# Questions to a Nanobody Facing UDP-N-acetylglucosamine 2-epimerase

The target is UDP-N-acetylglucosamine 2-epimerase from Streptomycetaceae, possibly a single domain of it, and the binder is a nanobody. Every structure and binding effect described here is a computed estimate, and only experiments could confirm it. Residues are numbered sequentially along each chain.

Target sequence: MRTATLPRLCFKVQCPAGYVLATVHRPENTDTAEALGAVLAELDRIARAGTPVLFPMHPRTRAAVERFGLAGLLELLAVTEPVGYGDFLGLANHAALLVSDSGGVQEECTVLGRPLLVVRRSTERPEAVEAGFAALVQPGEELGGLARAWLSDTPERLARLAAAPSPYGDGLASARIAALAGRGAEPVVPLAA

Starting nanobody, the first current lead: QVQLVESGGGLVQAGDSLTLSCAASGRTFSNYAMGWFRQHPGKEREFVASIRASGGSTYYADSVKGRFTISRDDVKNMVYLQMNSLKPEDTAVYYCAARDLLRPTRGPVFYDYWGQGTQVTVSS

Backbone model:
């Protein structure tokens, strides 16, 4: 019937280009309307351009969105409840791009071979950035500009990152991911009516 | 949560205009995308118009484009449907609907709350 069903088309075979998986929960990005609004506006722009955006939304972030009157920027996103670590890895393993303010995703993105935009001023662990898996960005146009650039060549970028060795070797993230690989990523935002 | 009450329906002549109103009570109205649906006798509800919470973008069914206009007033917590050049085939119960943008996405045309409806009858 309709081909414009964002999250469901993305998970089924009808969204081969992949989706953006985005999480935002750090105080620096949620405690002001300016920072949170800038992140959400860029995610909305990605969705408006036709790339599905999956957004597991932490309760803290939901409260901030409500407090600042930003709910309208969620309208085109595929918003879900927070997901556990295993489900997050399953979603990340099918994403064209990860956008997160979490420091914990940096090792995982190198093992999964998925590009990551880290919405932070700095990182104590620059290895993923130096190896070309990740980039640090600020909310707003820096985030949006780099997201557009990285989404423009997704097949080539994913192929390159899949071939690149993780700068963290086969550490704990590799073992955790291998243990969870058999679960696979089931669609978590179905539109089975 | 939010309660929706439609008003402004009635009996009119073909070619007339009519404005439907929907009053939303409860929580912050700006958290909702709003829409109008209608149900003809013996048929399923059909989409009429919608308006986004951010930016005010509007969407219309082909059967009403150019004749109907949806708008919202976030200060008064009101949604309106201006219906011009009414036809007998516009006769239906009209429903206001709201989608809570803070809830997890359930589908592309899923609305969480519905009004009880207002009758519009267009005679020839």
């Amino acid at each position: 019937m309709r081909t414009a069903t964002l999250p469901r088309l993305c998970f089924k075979v009808q969204c081969p280009a992949g989706y953006v998986l985005a999480t935002v929960h750090r105080p620096e990005n949620t405690d002001t309307a300016e920072a949170l609004g800038a992140v959400l506006a860029e995610l909305d722009r990605i969705a408006r351009a036709g790339t599905p955006v999956l957004f597991p939304m932490h309760p803290r972030t939901r409260a901030a969105v409500e407090r600042f009157g930003l709910a309208g920027l969620l309208e085109l996103l595929a918003v879900t409840e927070p997901v556990g670590y295993g489900d997050f890895l399953g979603l990340a393993n099918h994403a064209a791009l990860l956008v997160s303010d979490s420091g914990g995703v940096q090792e995982e993105c190198t093992v999964l071979g998925r590009p990551l935009l880290v919405v932070r001023r700095s990182t104590e662990r620059p290895e993923a950035v130096e190896a070309g898996f990740a980039a640090l960005v600020q909310p707003g146009e820096e985030l949006g500009g780099l997201a557009r650039a990285w989404l423009s060549d997704t097949p080539e970028r994913l192929a390159r990152l899949a071939a690149a060795p993780s700068p963290y070797g086969d550490g704990l993230a590799s073992a955790r991911i291998a243990a969870l690989a058999g679960r696979g990523a089931e669609p978590v935002v179905p539109l089975a009516a | 949560q939010v309660q929706l009450v439609e008003s402004g329906g009635g009996l009119v002549q073909a070619g007339d205009s009519l404005t439907l109103s929907c009053a939303a009570s409860g929580r912050t109205f700006s958290n909702y995308a709003m829409g109008w649906f209608r149900q003809h006798p013996g048929k399923e509800r059909e989409f009429v118009a919608s308006i986004r919470a951010s930016g005010g973008s509007t969407y219309y069914a082909d059967s009403v484009k150019g004749r109907f206009t949806i708008s919202r007033d976030d200060v008064k917590n009101m949604v309106y449907l201006q219906m011009n050049s009414l036809k007998p085939e516009d006769t239906a119960v009209y429903y206001c609907a709201a989608r809570d943008l803070l809830r997890p996405t359930r589908g592309p045309v899923f609305y969480d709350y519905w009004g009880q409806g207002t009758q519009v009858t267009v005679s020839s």

## The CDR3 loop around leucine 101

Q: What happens when three CDR3 edits arrive together: leucine 101 to isoleucine, arginine 103 to lysine, and valine 109 to tyrosine? In the current lead, the binder's Leu101 packs against the target's Ala71 and Glu75, Arg103 only grazes the target's Val79, and Val109 has no lasting contact.

A: The variant is predicted to be strongly deleterious, so the starting design remains the current lead. The model finds no dependable placement for it, which leaves no new contacts to interpret. Leu101 has the most contact to lose, but three edits made at once cannot be told apart.

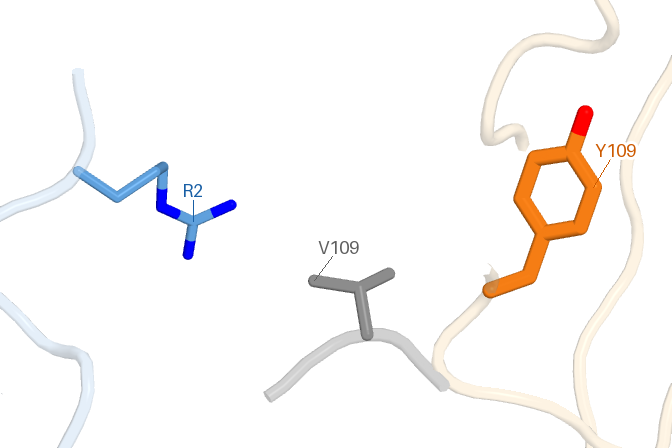
Valine 109 to tyrosine, laid onto the earlier design's pose, with the old side chain gray, the new one orange and the target's Arg2 blue. Dashes in these pictures mark polar contacts in a single prediction; the text goes by what most predictions agree on, which may be fewer bonds.

Q: What if leucine 101 to alanine is the only edit? The residue being replaced is the one that packs on the target's Ala71 and Glu75.

A: This variant is expected to hurt binding badly, and the current lead is unchanged. Its docking is too uncertain for contacts to be read. A likely reason is size: alanine keeps the nonpolar character but gives up most of the side chain that covered Ala71 and Glu75.

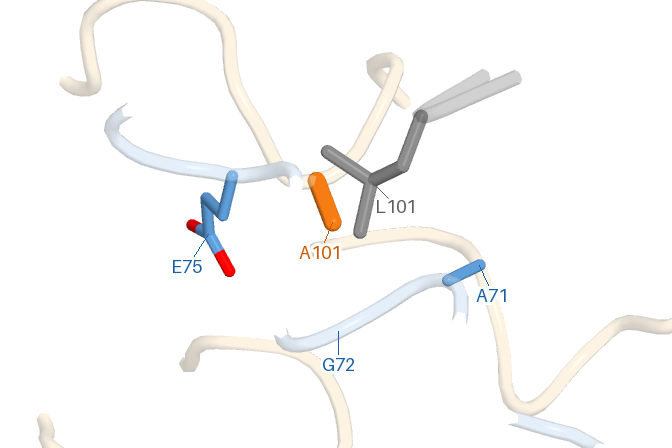
Leucine 101 to alanine, laid onto the earlier design's pose, near the target's Ala71, Gly72 and Glu75.

## CDR2, and the tip of CDR3

Q: In CDR2, what does arginine 52 to serine do? Arg52 forms salt bridges with the target's Asp44 and Glu75 and packs on Glu75 and Leu76, although it also sits near a like charge, the target's Arg48.

A: In silico, the variant underperforms the current lead by a wide margin and is not carried forward. No trustworthy arrangement of the interface emerges. Serine is short and uncharged, so it probably cannot replace either the salt bridges or the packing.

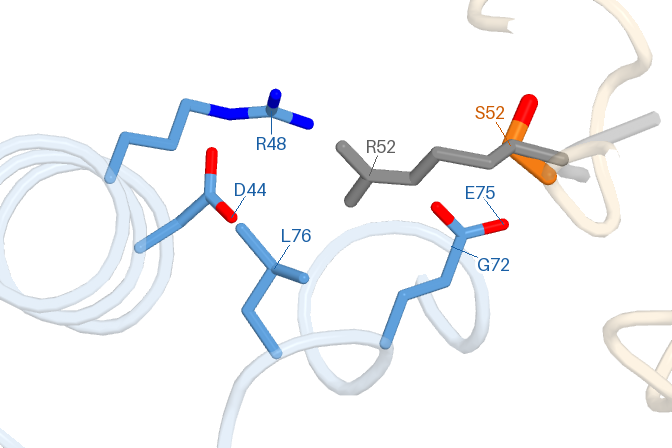
Arginine 52 to serine, with the target's Asp44, Arg48, Gly72, Glu75 and Leu76.

Q: How does a variant fare with serine 54 to tyrosine in CDR2, plus leucine 102 to isoleucine and proline 108 to glycine in CDR3? Before the edits, Ser54 packs on the target's Gly72, Leu102 packs on Arg62, Val65, Glu66 and Ala71, and Pro108 packs on Leu191.

A: The combination is predicted to impair binding severely, and the current lead stays in place. The predicted docking is unreliable, so the replacements have no contacts to report. All three edits alter residues that touch the target, and this result alone cannot say which of them matters.

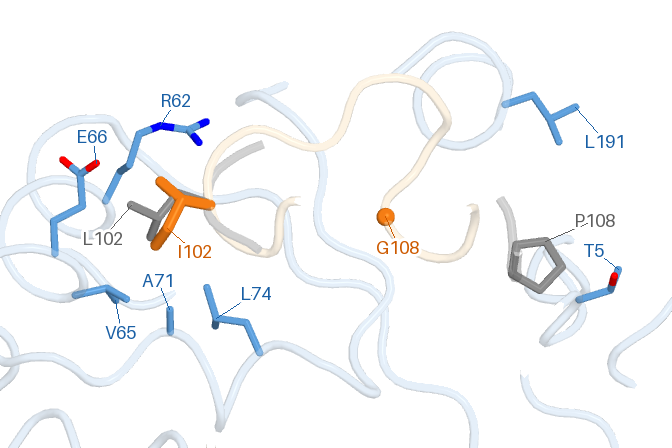
Leucine 102 to isoleucine and proline 108 to glycine, with the target's Thr5, Arg62, Val65, Glu66, Ala71, Leu74 and Leu191.

Q: Does arginine 52 to lysine, which keeps the positive charge, behave differently from the serine edit? The contacts at stake are the same: salt bridges with the target's Asp44 and Glu75, and packing on Glu75 and Leu76.

A: It does not; the variant is predicted to be strongly deleterious, and the starting design is still the current lead. Once more the model does not commit to a binding arrangement. Since lysine is also positively charged, charge alone seems insufficient here, and arginine's larger, differently shaped end group may be part of what is needed.

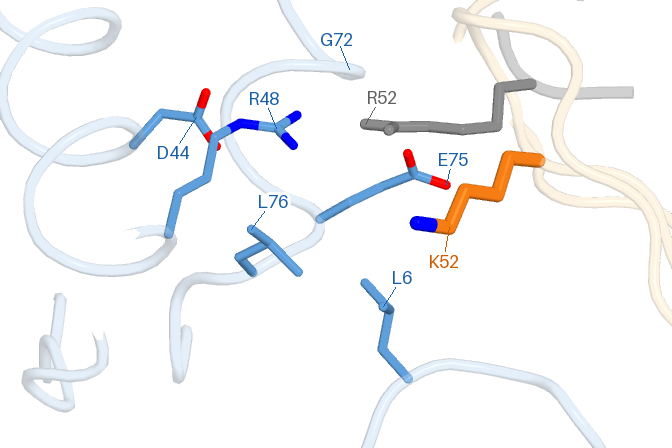
Arginine 52 to lysine, with the target's Leu6, Asp44, Arg48, Gly72, Glu75 and Leu76.

## The CDR3 loop from leucine 101 to proline 108

Q: What does leucine 102 to isoleucine do when it is made alone? Leu102 is the residue that packs on the target's Arg62, Val65, Glu66 and Ala71.

A: By itself, this edit is expected to hurt greatly, and it is not kept. It is therefore enough to account for a large loss in the earlier three-edit variant, though the other two edits may have added to it. The interface cannot be placed with confidence. Isoleucine is as nonpolar as leucine and about the same size, so the difference probably lies in its shape, which is branched closer to the backbone.

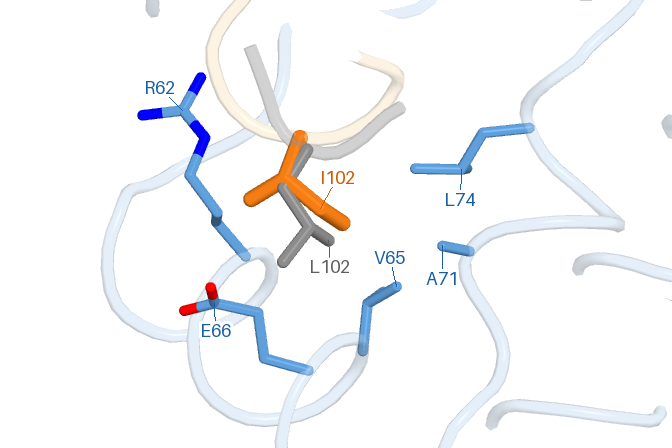
Leucine 102 to isoleucine, with the target's Arg62, Val65, Glu66, Ala71 and Leu74.

Q: And proline 108 to valine? Pro108 packs on the target's Leu191.

A: The variant underperforms in silico, plainly though less drastically than those before it, and the current lead holds. The new side chain's contacts remain unresolved. Valine is also nonpolar, so greasiness alone does not seem to be the issue; losing proline's rigid ring may matter.

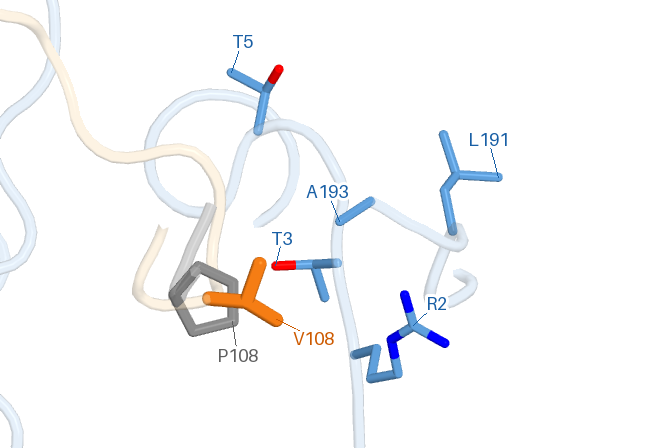
Proline 108 to valine, with the target's Arg2, Thr3, Thr5, Leu191 and Ala193.

Q: What does leucine 101 to isoleucine do without the two edits that first accompanied it? Leu101 still packs on the target's Ala71 and Glu75 in the current lead.

A: The single edit is predicted to impair binding heavily, and the starting design stays in front. It could thus account for much of the loss in the first variant, without clearing its companions. No stable docking is predicted. Because isoleucine nearly matches leucine in size and polarity, side-chain shape again looks like the probable difference.

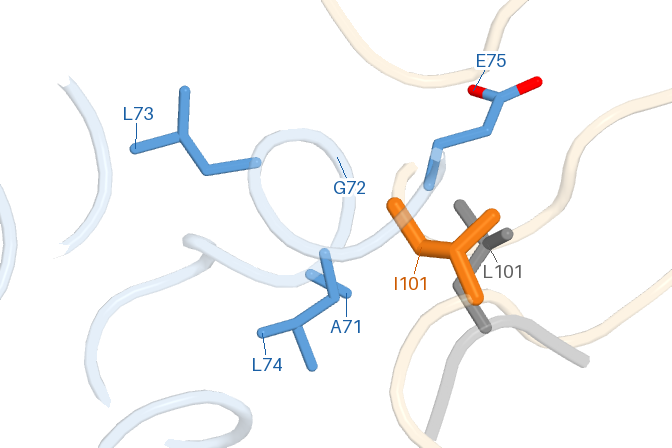
Leucine 101 to isoleucine, laid onto the earlier design's pose, near the target's Ala71, Gly72, Leu73, Leu74 and Glu75.

Q: Can a larger aromatic residue serve next door, through leucine 102 to tyrosine? The leucine covers the target's Arg62, Val65, Glu66 and Ala71.

A: The variant is predicted to be highly deleterious and is set aside. The model leaves its position on the target unsettled. Tyrosine is bulkier and carries a polar hydroxyl, so it may fit poorly where leucine packs.

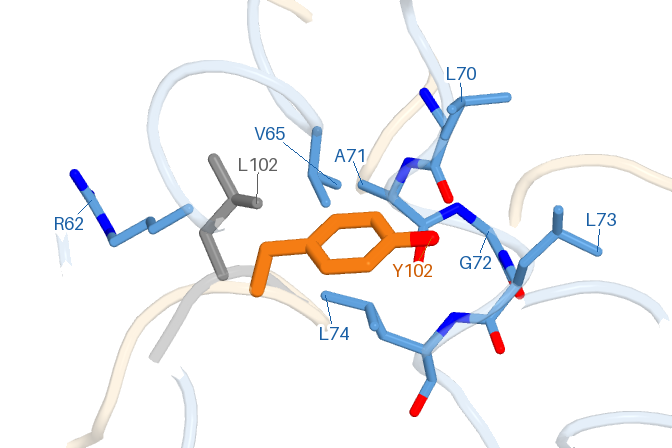
Leucine 102 to tyrosine, laid onto the earlier design's pose, near the target's Arg62, Val65, Leu70, Ala71, Gly72, Leu73 and Leu74.

Q: What about arginine 106 to lysine? Arg106 makes only glancing contact with the target's Pro190 and Leu191.

A: The edit is predicted to be neutral. It offers no advantage, so the current lead keeps its arginine. Lys106 lightly brushes the target's Ala4 instead. One weak contact replaces another and the positive charge is preserved, which fits the absence of a clear effect.

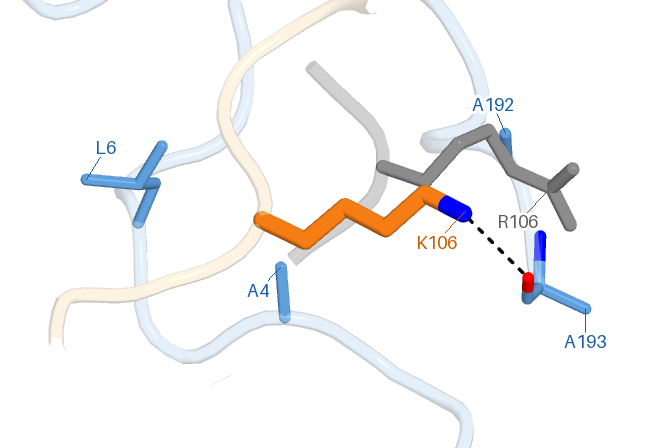
Arginine 106 to lysine, with the target's Ala4, Leu6, Ala192 and Ala193.

Q: How does proline 104 to histidine perform? Pro104 packs on the target's Glu81.

A: It falls far behind the current lead in silico and is not adopted. Its predicted placement is too doubtful to yield contacts. Histidine is larger and more polar than proline, and either property could disturb this part of the loop.

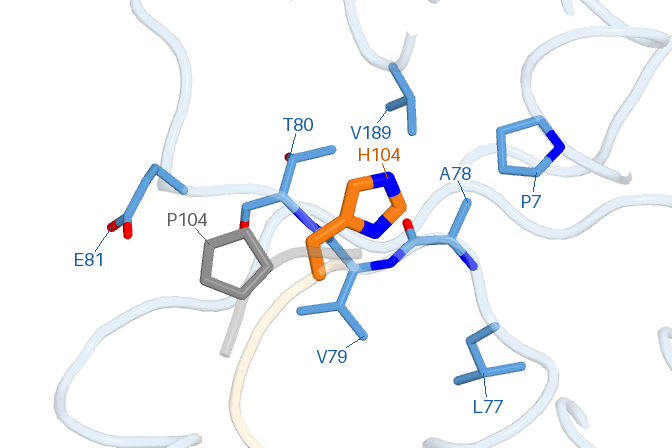
Proline 104 to histidine, laid onto the earlier design's pose, near the target's Pro7, Leu77, Ala78, Val79, Thr80, Glu81 and Val189.

Q: Does leucine 101 to histidine suit the spot where leucine packs on the target's Ala71 and Glu75?

A: The variant is expected to hurt binding severely, leaving the starting design as the current lead. Nothing firm can be said about how histidine would sit. A polar ring is probably a poor substitute for a nonpolar side chain that packs on alanine.

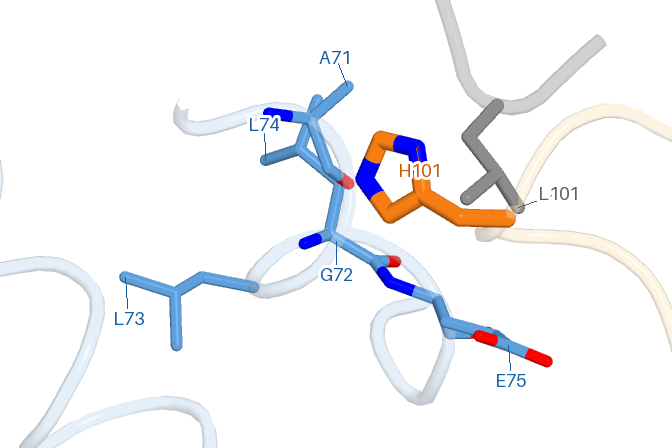
Leucine 101 to histidine, laid onto the earlier design's pose, near the target's Ala71, Gly72, Leu73, Leu74 and Glu75.

## CDR2 and the far end of CDR3

Q: What does serine 57 to tyrosine bring to CDR2? Ser57 has no lasting contact with the target.

A: The variant is predicted to improve binding and becomes the current lead. Tyr57 hydrogen-bonds to the target's Arg48 and packs against it, while the whole pose shifts. A plausible reason is that a large aromatic side chain with a hydroxyl can reach and engage an arginine that serine leaves untouched.

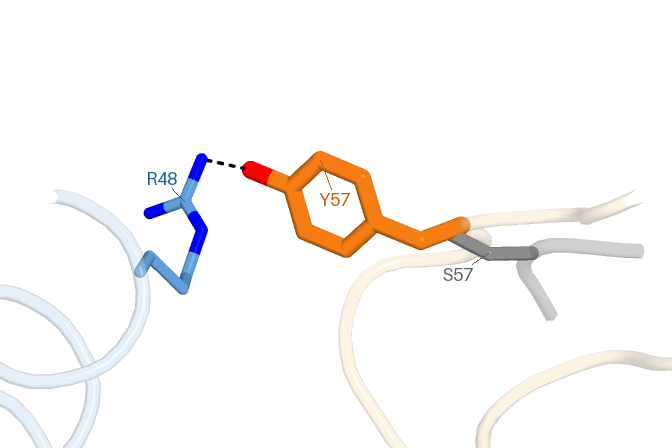
Serine 57 to tyrosine, with the target's Arg48.

Q: With Tyr57 in place, what follows from glycine 55 to aspartate in CDR2, together with proline 104 to alanine and phenylalanine 110 to glutamate in CDR3? Gly55 has no steady contact, Pro104 packs on the target's Glu81, and Phe110 packs on Met1.

A: The variant outperforms in silico, and all three edits are carried forward. Asp55 forms a salt bridge with the target's Arg48, Ala104 packs on Thr80 and Glu81, and Glu110 has no steady contact. As the pose shifts, Ser54 gains hydrogen bonds to Arg48 and Glu75, including one from its backbone to Glu75, while Arg52 loses its salt bridges with Asp44 and Glu75 and a hydrogen bond to the backbone of Gly72. The opposite charges of Asp55 and Arg48 offer a likely contribution, but the credit cannot be divided among the edits.

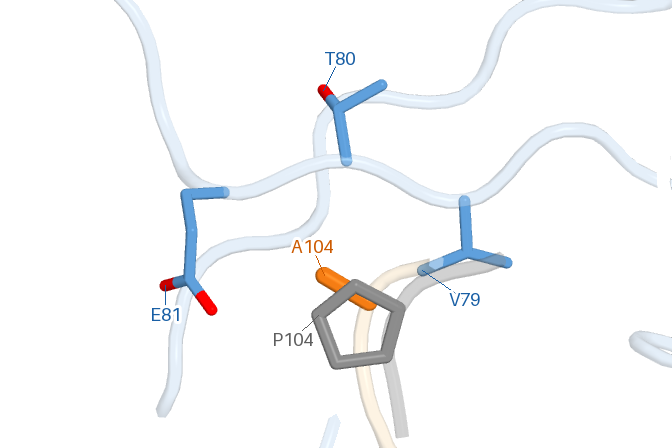
Proline 104 to alanine, with the target's Val79, Thr80 and Glu81.

Q: What does valine 109 to threonine do in this new current lead? Val109 just skims the target's Thr3.

A: It is predicted to be beneficial, and the variant takes over as the current lead. Thr109 itself has no steady contact. The pose moves again: Thr105 gains a hydrogen bond to the backbone of the target's Leu77, while Ala104 gives up its packing on Glu81. The effect therefore appears indirect, and the contacts do not fully explain it.

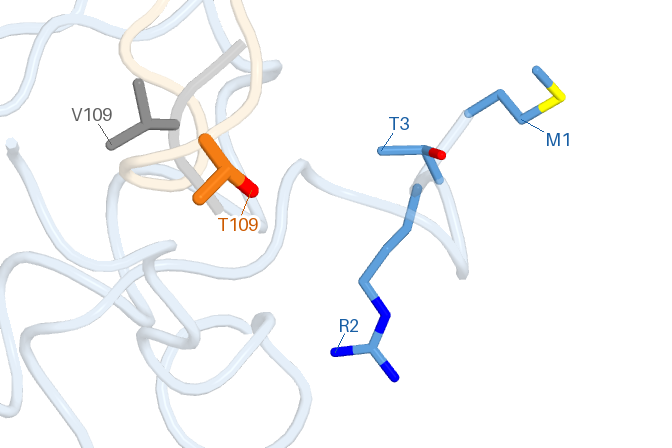
Valine 109 to threonine, with the target's Met1, Arg2 and Thr3.

The last variant is the overall best, predicted to be far better than the starting design. It carries Asp55, Tyr57, Ala104, Thr109 and Glu110.

Final nanobody: QVQLVESGGGLVQAGDSLTLSCAASGRTFSNYAMGWFRQHPGKEREFVASIRASDGYTYYADSVKGRFTISRDDVKNMVYLQMNSLKPEDTAVYYCAARDLLRATRGPTEYDYWGQGTQVTVSS

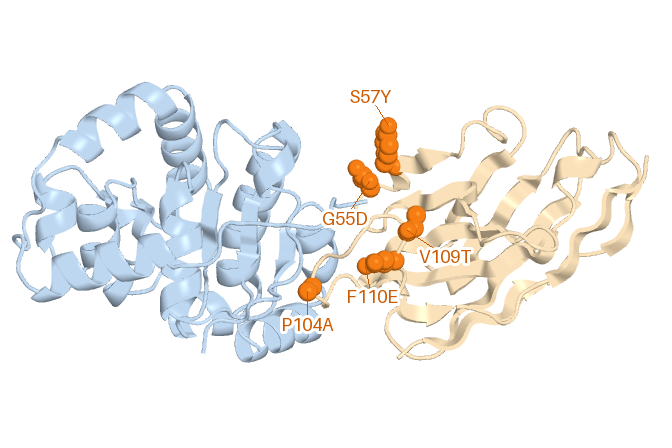
The whole final complex, with the target pale blue, the binder pale orange, and the side chains that differ from the start shown as orange spheres.

## What this target wants from a binder

Q: Which binder positions carry the predicted interface, and what does each need?

A: The predictions favor leucine at both 101 and 102. Leu101 packs on the target's Ala71 and Glu75, and Leu102 on Arg62, Val65, Glu66 and Ala71. Isoleucine fails to match leucine in the predictions at either position, as do alanine and histidine at 101 and tyrosine at 102, so both the nonpolar character and the shape appear to matter.

In CDR2, the target's Arg48 favors partners that are acidic or can hydrogen-bond. In the final model Asp55 and Ser54 fill that role; Tyr57 contacts Arg48 when first introduced but is not among the final model's main contacts. Arginine is favored at 52 over serine and lysine, though both were tried only in the starting design, and the final Arg52 keeps its packing on Glu75 and Leu76 without the original salt bridges.

Farther along CDR3, Thr105 bonds to the backbone of the target's Leu77 and Val79. Alanine is tolerated at 104 within a successful combination, whereas histidine is predicted to be harmful. Proline is preferred to valine at 108, threonine to valine at 109, and lysine does as well as arginine at 106.

Q: What is best avoided?

A: The predictions advise against trimming, reshaping or adding polarity to the two leucines, and against assuming that a similar residue is a safe swap. Tyrosine at 54 or 109 remains unresolved, because each was tried only alongside an edit that is predicted to be harmful by itself.